# A nanobody against an AlpA family phage regulatory protein

The binder covers a helical face and adjoining loops of an AlpA family phage regulatory protein from Burkholderiaceae, a surface mixing hydrophobic and charged side chains.

Target: MLNAKKLGLEVFLRESQLLGERFVPFTKATLWRKVRDKSFPQPVKLSAGVTAWKLSDVQEWQRAQLAAAGAQ

Starting nanobody: QVQLQESGGGLVQAGGSLRLSCAASGGNFEIKYAAWFRQAPGKAREFAAGITVTVGRTDYEDSVKGRFTISRDNAKNTMYLQMNSLKPEDTAVYYCAAIRLDYDDSGKSLVFRNYWGKGTQVTVSS

Co-folded model of the target and the binder:
């Protein structure tokens, strides 16, 4: 399996990976509520019936969480 | 209680290199994201470099890309920032920070908890 990090390729995360590998601490319901209210990145469609999140968008969200917590 | 401790800061001439370390202590925890931020005198603290631990994917602020490298030694629970080709504008206090997966106070729900080190001074002279 190619290591997308070494090749600089975008990594895509399906819902099951995003939740199951704990990239976020959310339940499924919480994830979709945050997508709906735009407090979490929007997914993209890779093909018909295949929805995923760009890892780069998730990383931007992660660092924004840190920045907000570290006021000072 | 979890603590992050930076080391490796100091005074260096322009064009030189430094390697910062960030060691985590004070308990078992699962780091999901770790990063270095920096704050230059009179400026807001800004992101410099980060790593998504699960997949080892790094991201960098444009001004340091190609000169700084973030890495992590999983066995030692330590994050590093290798800083090459240093410039006077890199002078700042450098902070390590991390997102840890944890349980909330009830023990029933997963949450992220955020941790910050106290910072280490890097001074780059011309």

All structures and outcomes are computed and would need experimental confirmation. Numbering is sequential along each chain. Mutated residues belong to the binder, and the residues they contact belong to the target.

## CDR3 and its neighbors

Trial 1 makes p.Arg100Ile/p.Asn114Phe in CDR3. Arg100 has no steady contact, while Asn114 lies against target Leu66 and Ala69. Predicted binding goes up, and this becomes the working design. Ile100 remains unengaged, while Phe114 additionally reaches Gln65. Its ring plausibly suits this largely nonpolar patch, though neither mutation is isolated.

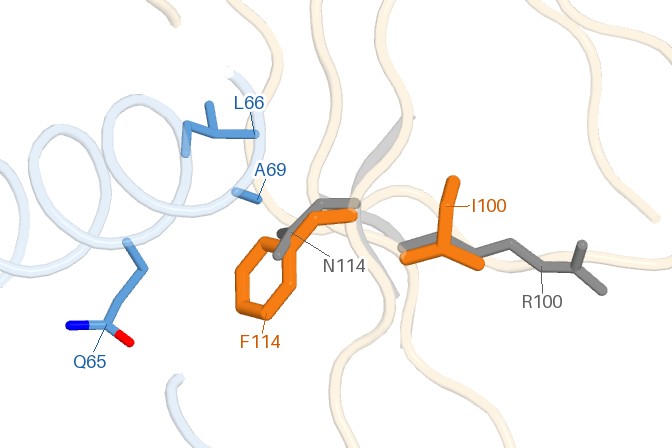
The p.Arg100Ile/p.Asn114Phe mutations beside target Gln65, Leu66 and Ala69, with old side chains gray, new ones orange and target residues blue. Dashes in these pictures mark polar contacts in a single prediction; the text follows the consensus of the predictions, so the two can differ.

Trial 2, p.Val111Thr/p.Phe112Gln, replaces a valine grazing target Pro25 and a ring against Val24, Pro25 and Trp61. The variant roughly matches the working design in the model and is not kept. Thr111 disengages and Gln112 retains only Pro25, suggesting that the ring is dispensable.

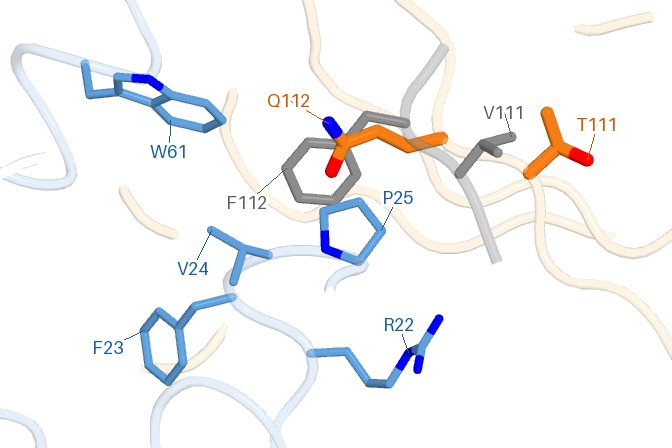
The p.Val111Thr/p.Phe112Gln mutations near target Val24, Pro25 and Trp61.

Trial 3 is p.Lys32Arg/p.Leu110Asp/p.Phe112Tyr/p.Tyr115Phe. Lys32 in CDR1 hydrogen-bonds to the backbone of target Glu21 and Arg22, Leu110 touches Arg22 and Pro25, Phe112 covers Val24, Pro25 and Trp61, and Tyr115 skims Leu66. The set lowers predicted affinity. Tyr112 gains backbone hydrogen bonds, but Arg32 loses Glu21 and Asp110 disengages, losses that may outweigh the gain.

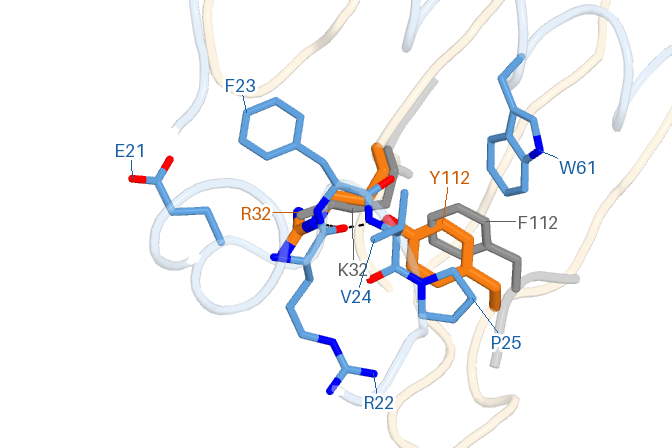
The p.Lys32Arg/p.Phe112Tyr mutations beside target Glu21 through Pro25.

## The helix around target Leu66

Trial 4 makes p.Tyr33Ser/p.Ala35Gly/p.Ala97Val/p.Phe114Val. All the original residues meet target Leu66, Ala35 only lightly, and Tyr33 in CDR1 also covers Gln62 and Arg63. The modelled effect on binding is a large loss. No reliable pose emerges, perhaps because removing both rings strips the helix of its cover.

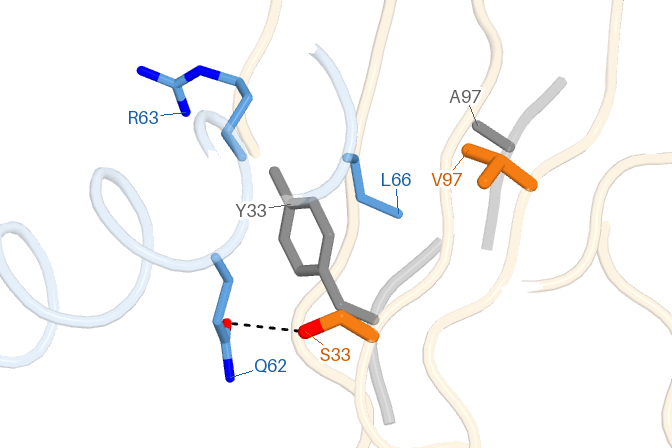
The p.Tyr33Ser/p.Ala97Val mutations near target Gln62, Arg63 and Leu66.

Trial 5, p.Tyr33Asp/p.Thr54Val/p.Leu101Tyr, changes the same tyrosine, a CDR2 threonine against target Phe23, and a CDR3 leucine against Arg22 and Pro25. Predicted binding drops sharply. The placement becomes uncertain, and a short, charged aspartate is probably a poor partner for Leu66.

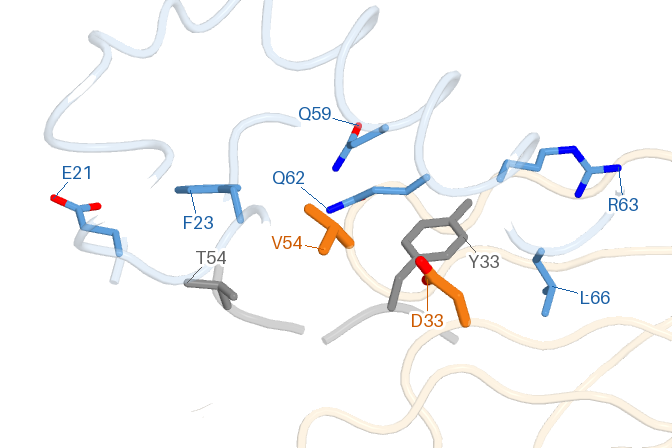
The p.Tyr33Asp/p.Thr54Val mutations near target Phe23, Gln62, Arg63 and Leu66.

## The loop around target Arg22

Trial 6 combines p.Leu110Tyr/p.Val111Thr/p.Phe112Gln, replacing residues around target Pro25, with Leu110 also touching Arg22 and Phe112 touching Val24 and Trp61. The variant is predicted to outperform the working design and replaces it. Tyr110 rests against Arg22, and binder Tyr103 gains a hydrogen bond to that arginine. Since the other mutations were neutral in trial 2, Tyr110 likely supplies the gain, as aromatic rings pair well with arginine.

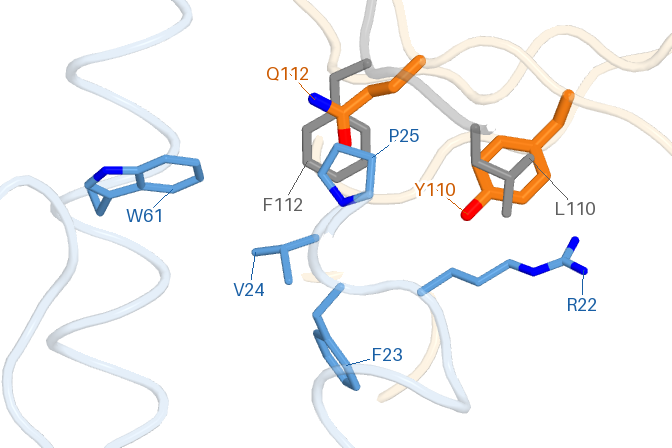
The p.Leu110Tyr/p.Phe112Gln mutations beside target Arg22 through Pro25.

Trial 7 is p.Arg57Lys/p.Tyr110Ala/p.Gln112Trp. Arg57 in CDR2 touches target Lys5 and Leu55 and hydrogen-bonds to Leu9 and Gln59; Tyr110 meets Arg22, and Gln112 meets Pro25. Computed affinity is about unchanged, so the working design stays. Lys57 preserves the hydrogen bonds, and Trp112 reaches Val24 and Trp61, possibly offsetting Ala110's faint contact with Arg22.

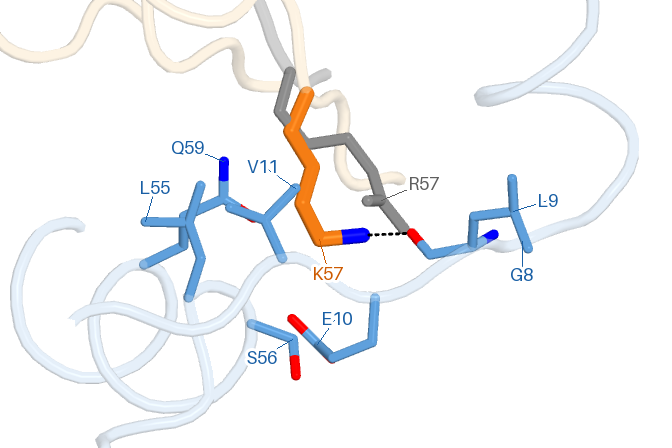
The p.Arg57Lys mutation among target Leu9, Glu10, Val11, Leu55, Ser56 and Gln59.

## Across the helix and loop

Trial 8 makes p.Tyr33Arg/p.Asp59Ile/p.Ile99Leu/p.Tyr110Glu. Tyr33 now spans target Gln59, Gln62, Arg63 and Leu66, while Asp59 in CDR2 forms a salt bridge with Arg63. Ile99 in CDR3 touches Gln62 and Leu66, and Tyr110 touches Arg22. Predicted engagement is greatly reduced. No dependable pose results; removing the salt bridge while adding positive charge near Arg63 may contribute.

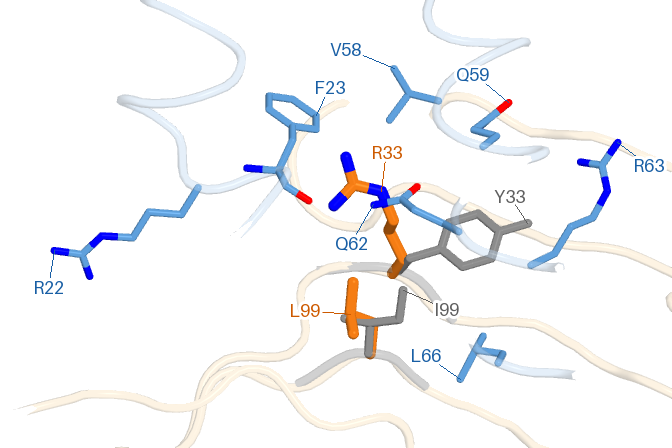
The p.Tyr33Arg/p.Ile99Leu mutations overlaid on the earlier pose, near target Gln62, Arg63 and Leu66.

Trial 9, p.Lys32Ser/p.Leu101His, alters residues lying against target Arg22, with Lys32 also bonding to the Glu21 backbone. Modelled binding falls steeply. His101 keeps its contact and binder Glu30 gains a salt bridge to Arg22, but Ser32 only brushes the target, apparently too short to reach Glu21.

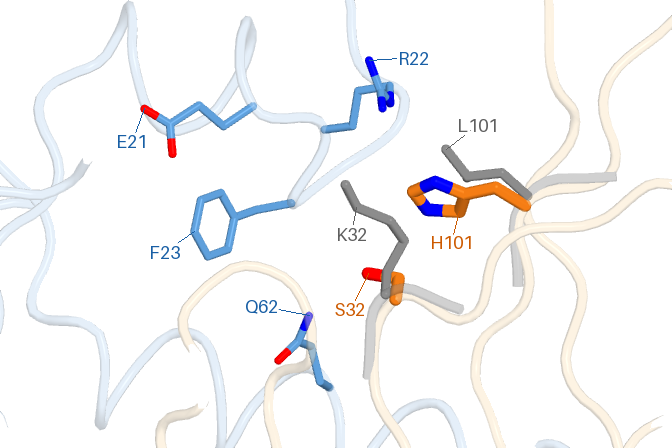
The p.Lys32Ser/p.Leu101His mutations near target Glu21, Arg22 and Phe23.

Trial 10 makes p.Tyr33Arg/p.Ile99Gln, at positions sharing target Gln62 and Leu66. The variant is predicted to fall far short of the working design. It has no trustworthy pose even with binder Asp59 intact, suggesting that this patch needs nonpolar cover.

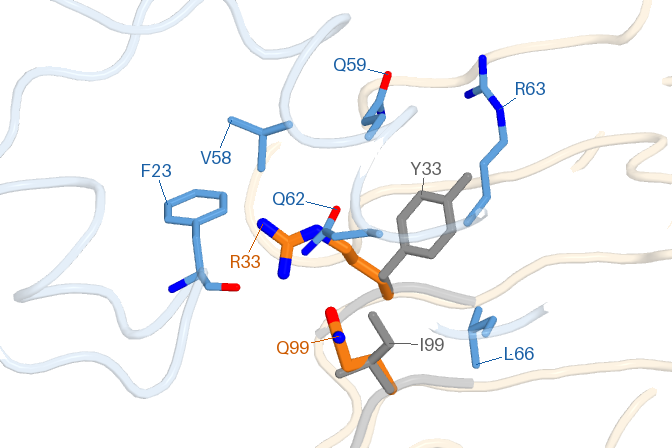
The p.Tyr33Arg/p.Ile99Gln mutations overlaid on the earlier pose, near target Gln62 and Leu66.

Trial 11 is p.Tyr33His/p.Gly56Glu/p.Ala98Val/p.Gln112Glu. Tyr33 covers the helix, Gly56 in CDR2 has no steady contact, Ala98 in CDR3 grazes target Leu66, and Gln112 touches Pro25. The set greatly lowers expected affinity. The pose is unresolved; histidine's smaller, polar ring may be an inadequate substitute, though the other mutations could contribute.

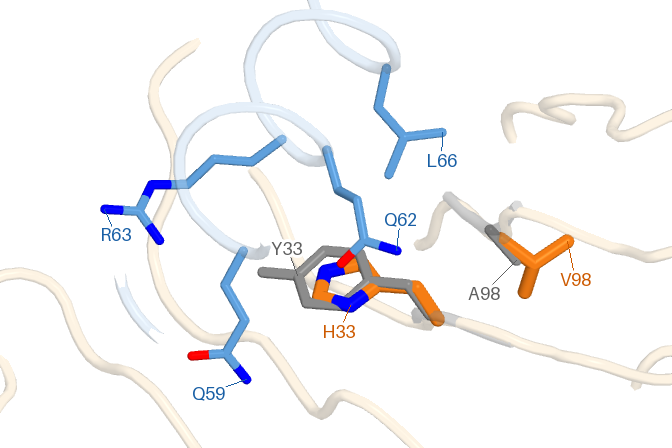
The p.Tyr33His/p.Ala98Val mutations overlaid on the earlier pose, near target Gln59, Gln62, Arg63 and Leu66.

Trial 12, p.Ala35Thr/p.Ala97Ile/p.Ala98Gly/p.Ile99Leu, reshapes residues around target Leu66, which Ala97 and Ile99 contact firmly and the others lightly. The computed effect on engagement is a large reduction. No convincing pose appears although binder Tyr33 remains, hinting at crowding or an unsettled CDR3 base.

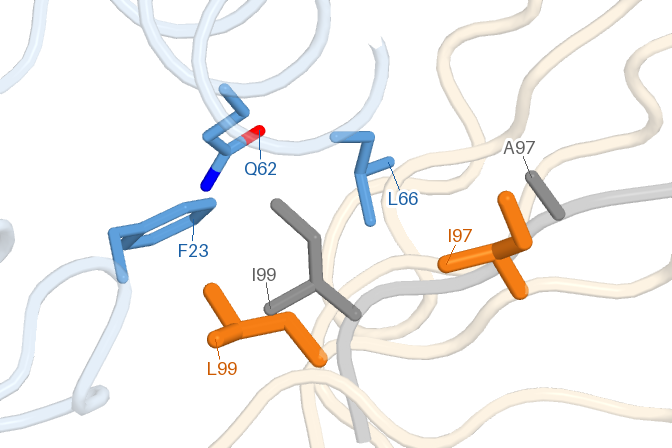
The p.Ala97Ile/p.Ile99Leu mutations near target Phe23, Gln62 and Leu66.

Trial 13 makes p.Lys32His/p.Gly56Glu/p.Phe114Tyr. Lys32 engages target Glu21 and Arg22, Gly56 is unengaged, and Phe114 covers Gln65, Leu66 and Ala69. Predicted binding goes down sharply. His32 trades the Glu21 backbone bond for one to Arg22, Glu56 stays unengaged, and Tyr114 keeps the same partners. These modest shifts do not explain so large a loss.

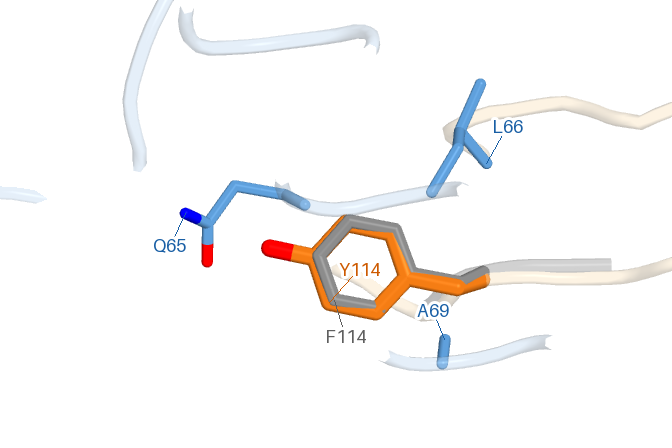
The p.Phe114Tyr mutation beside target Gln65, Leu66 and Ala69.

Trial 14, p.Tyr33Asn/p.Ile99Glu, again changes the pair over target Gln62 and Leu66. In the model, the variant badly underperforms the working design. Its placement is uncertain, consistent with polar groups being costly to bury against leucine.

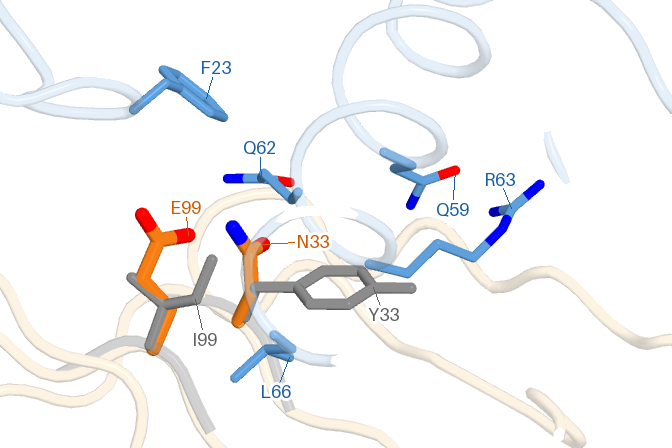
The p.Tyr33Asn/p.Ile99Glu mutations overlaid on the earlier pose, near target Gln62 and Leu66.

## The rim near target Phe23

Trial 15 is p.Ile31Glu/p.Ala34Val/p.Thr54Gly/p.Asp102Glu, spanning all the CDRs. Thr54 skims target Phe23, and the others have no steady contact. The set raises predicted affinity and becomes the working design. None of the new residues engages steadily, while binder Val55 gains target Val11 and binder Thr52 leaves Phe23. An indirect effect on loop shape is possible, but the contacts do not establish the cause.

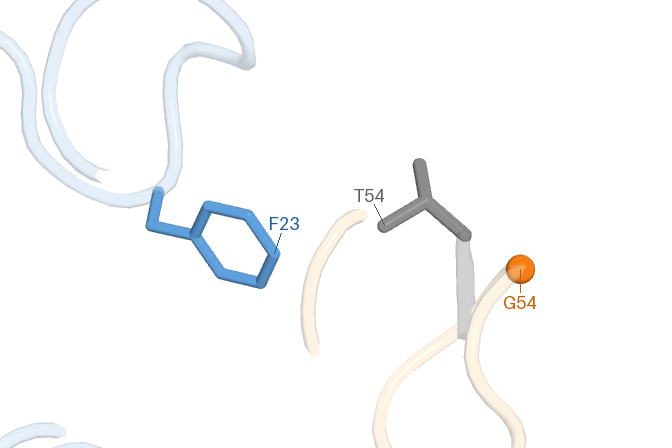
The p.Thr54Gly mutation beside target Phe23.

## The helix from target Leu55 to Ala69

Trial 16 makes p.Tyr33Phe/p.Gln112Met/p.Phe114Leu. Tyr33 and Phe114 cover the helix around target Leu66, and Gln112 touches Pro25. Modelled engagement is reduced relative to the working design. Phe33 and Leu114 keep the same partners and Met112 adds Val24, so the contacts leave the decline unexplained.

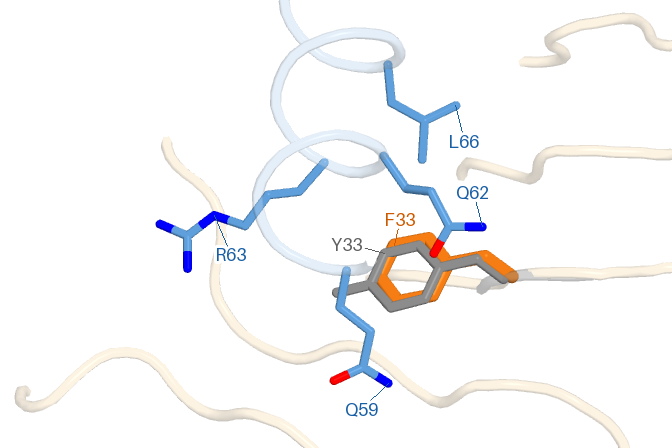
The p.Tyr33Phe mutation beside target Gln59, Gln62, Arg63 and Leu66.

Trial 17 is p.Tyr33Phe/p.Val55Ser/p.Ala97Phe. Tyr33 covers the helix, Val55 in CDR2 lies against target Val11 and Leu55, and Ala97 meets Leu66. Predicted binding falls steeply. No reliable pose emerges; since Phe33 allowed one in trial 16, crowding by Phe97 or lost hydrophobic contact at Ser55 is a likelier cause.

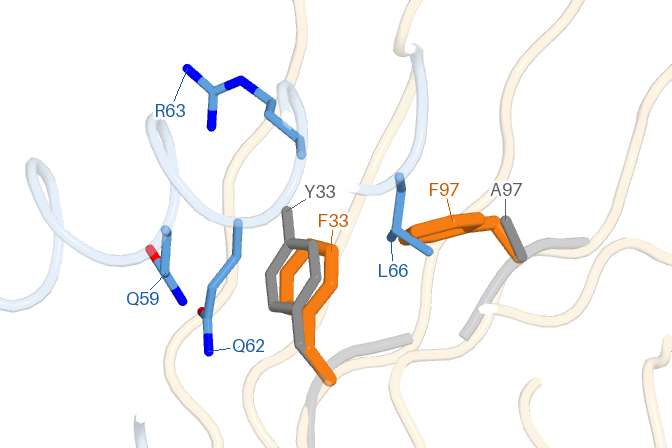
The p.Tyr33Phe/p.Ala97Phe mutations overlaid on the earlier pose, near target Gln62, Arg63 and Leu66.

## The whole interface

The best design comes from trial 15 and retains the mutations of trials 1 and 6. It has a confidently modelled interface and is predicted to bind far better than the start.

Final nanobody: QVQLQESGGGLVQAGGSLRLSCAASGGNFEEKYVAWFRQAPGKAREFAAGITVGVGRTDYEDSVKGRFTISRDNAKNTMYLQMNSLKPEDTAVYYCAAIILEYDDSGKSYTQRFYWGKGTQVTVSS

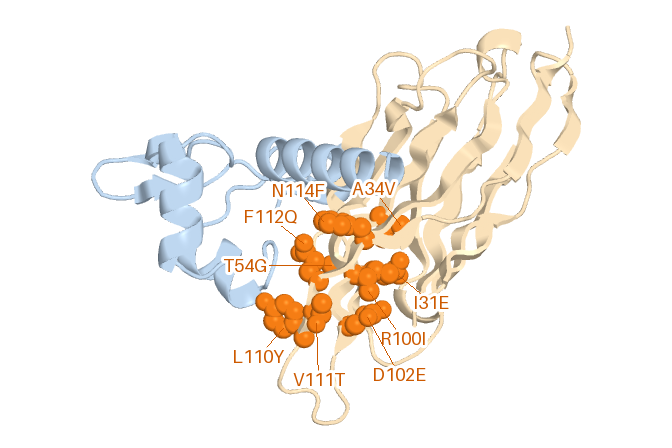
The final complex, with the target pale blue, the binder pale orange and side chains differing from the start as orange spheres.

The predictions favor enclosing target Leu66 and its helix with binder Tyr33, Ile99, Phe114 and a small Ala97, supported by framework Phe37, Phe47 and Trp116. Binder Asp59 supplies negative charge for target Arg63, Val55 offers nonpolar contact to Val11 and Leu55, and Arg57 or Lys57 bonds to the Leu9 backbone. At the target's Glu21 and Arg22, the predictions favor binder Lys32, Leu101, Tyr103 and Tyr110, while binder position 112 appears more tolerant.

They disfavor replacing binder Tyr33, Lys32 or Ile99, enlarging Ala97, and placing an acidic residue at position 110. Because these mutations always come with others, each warning remains an inference.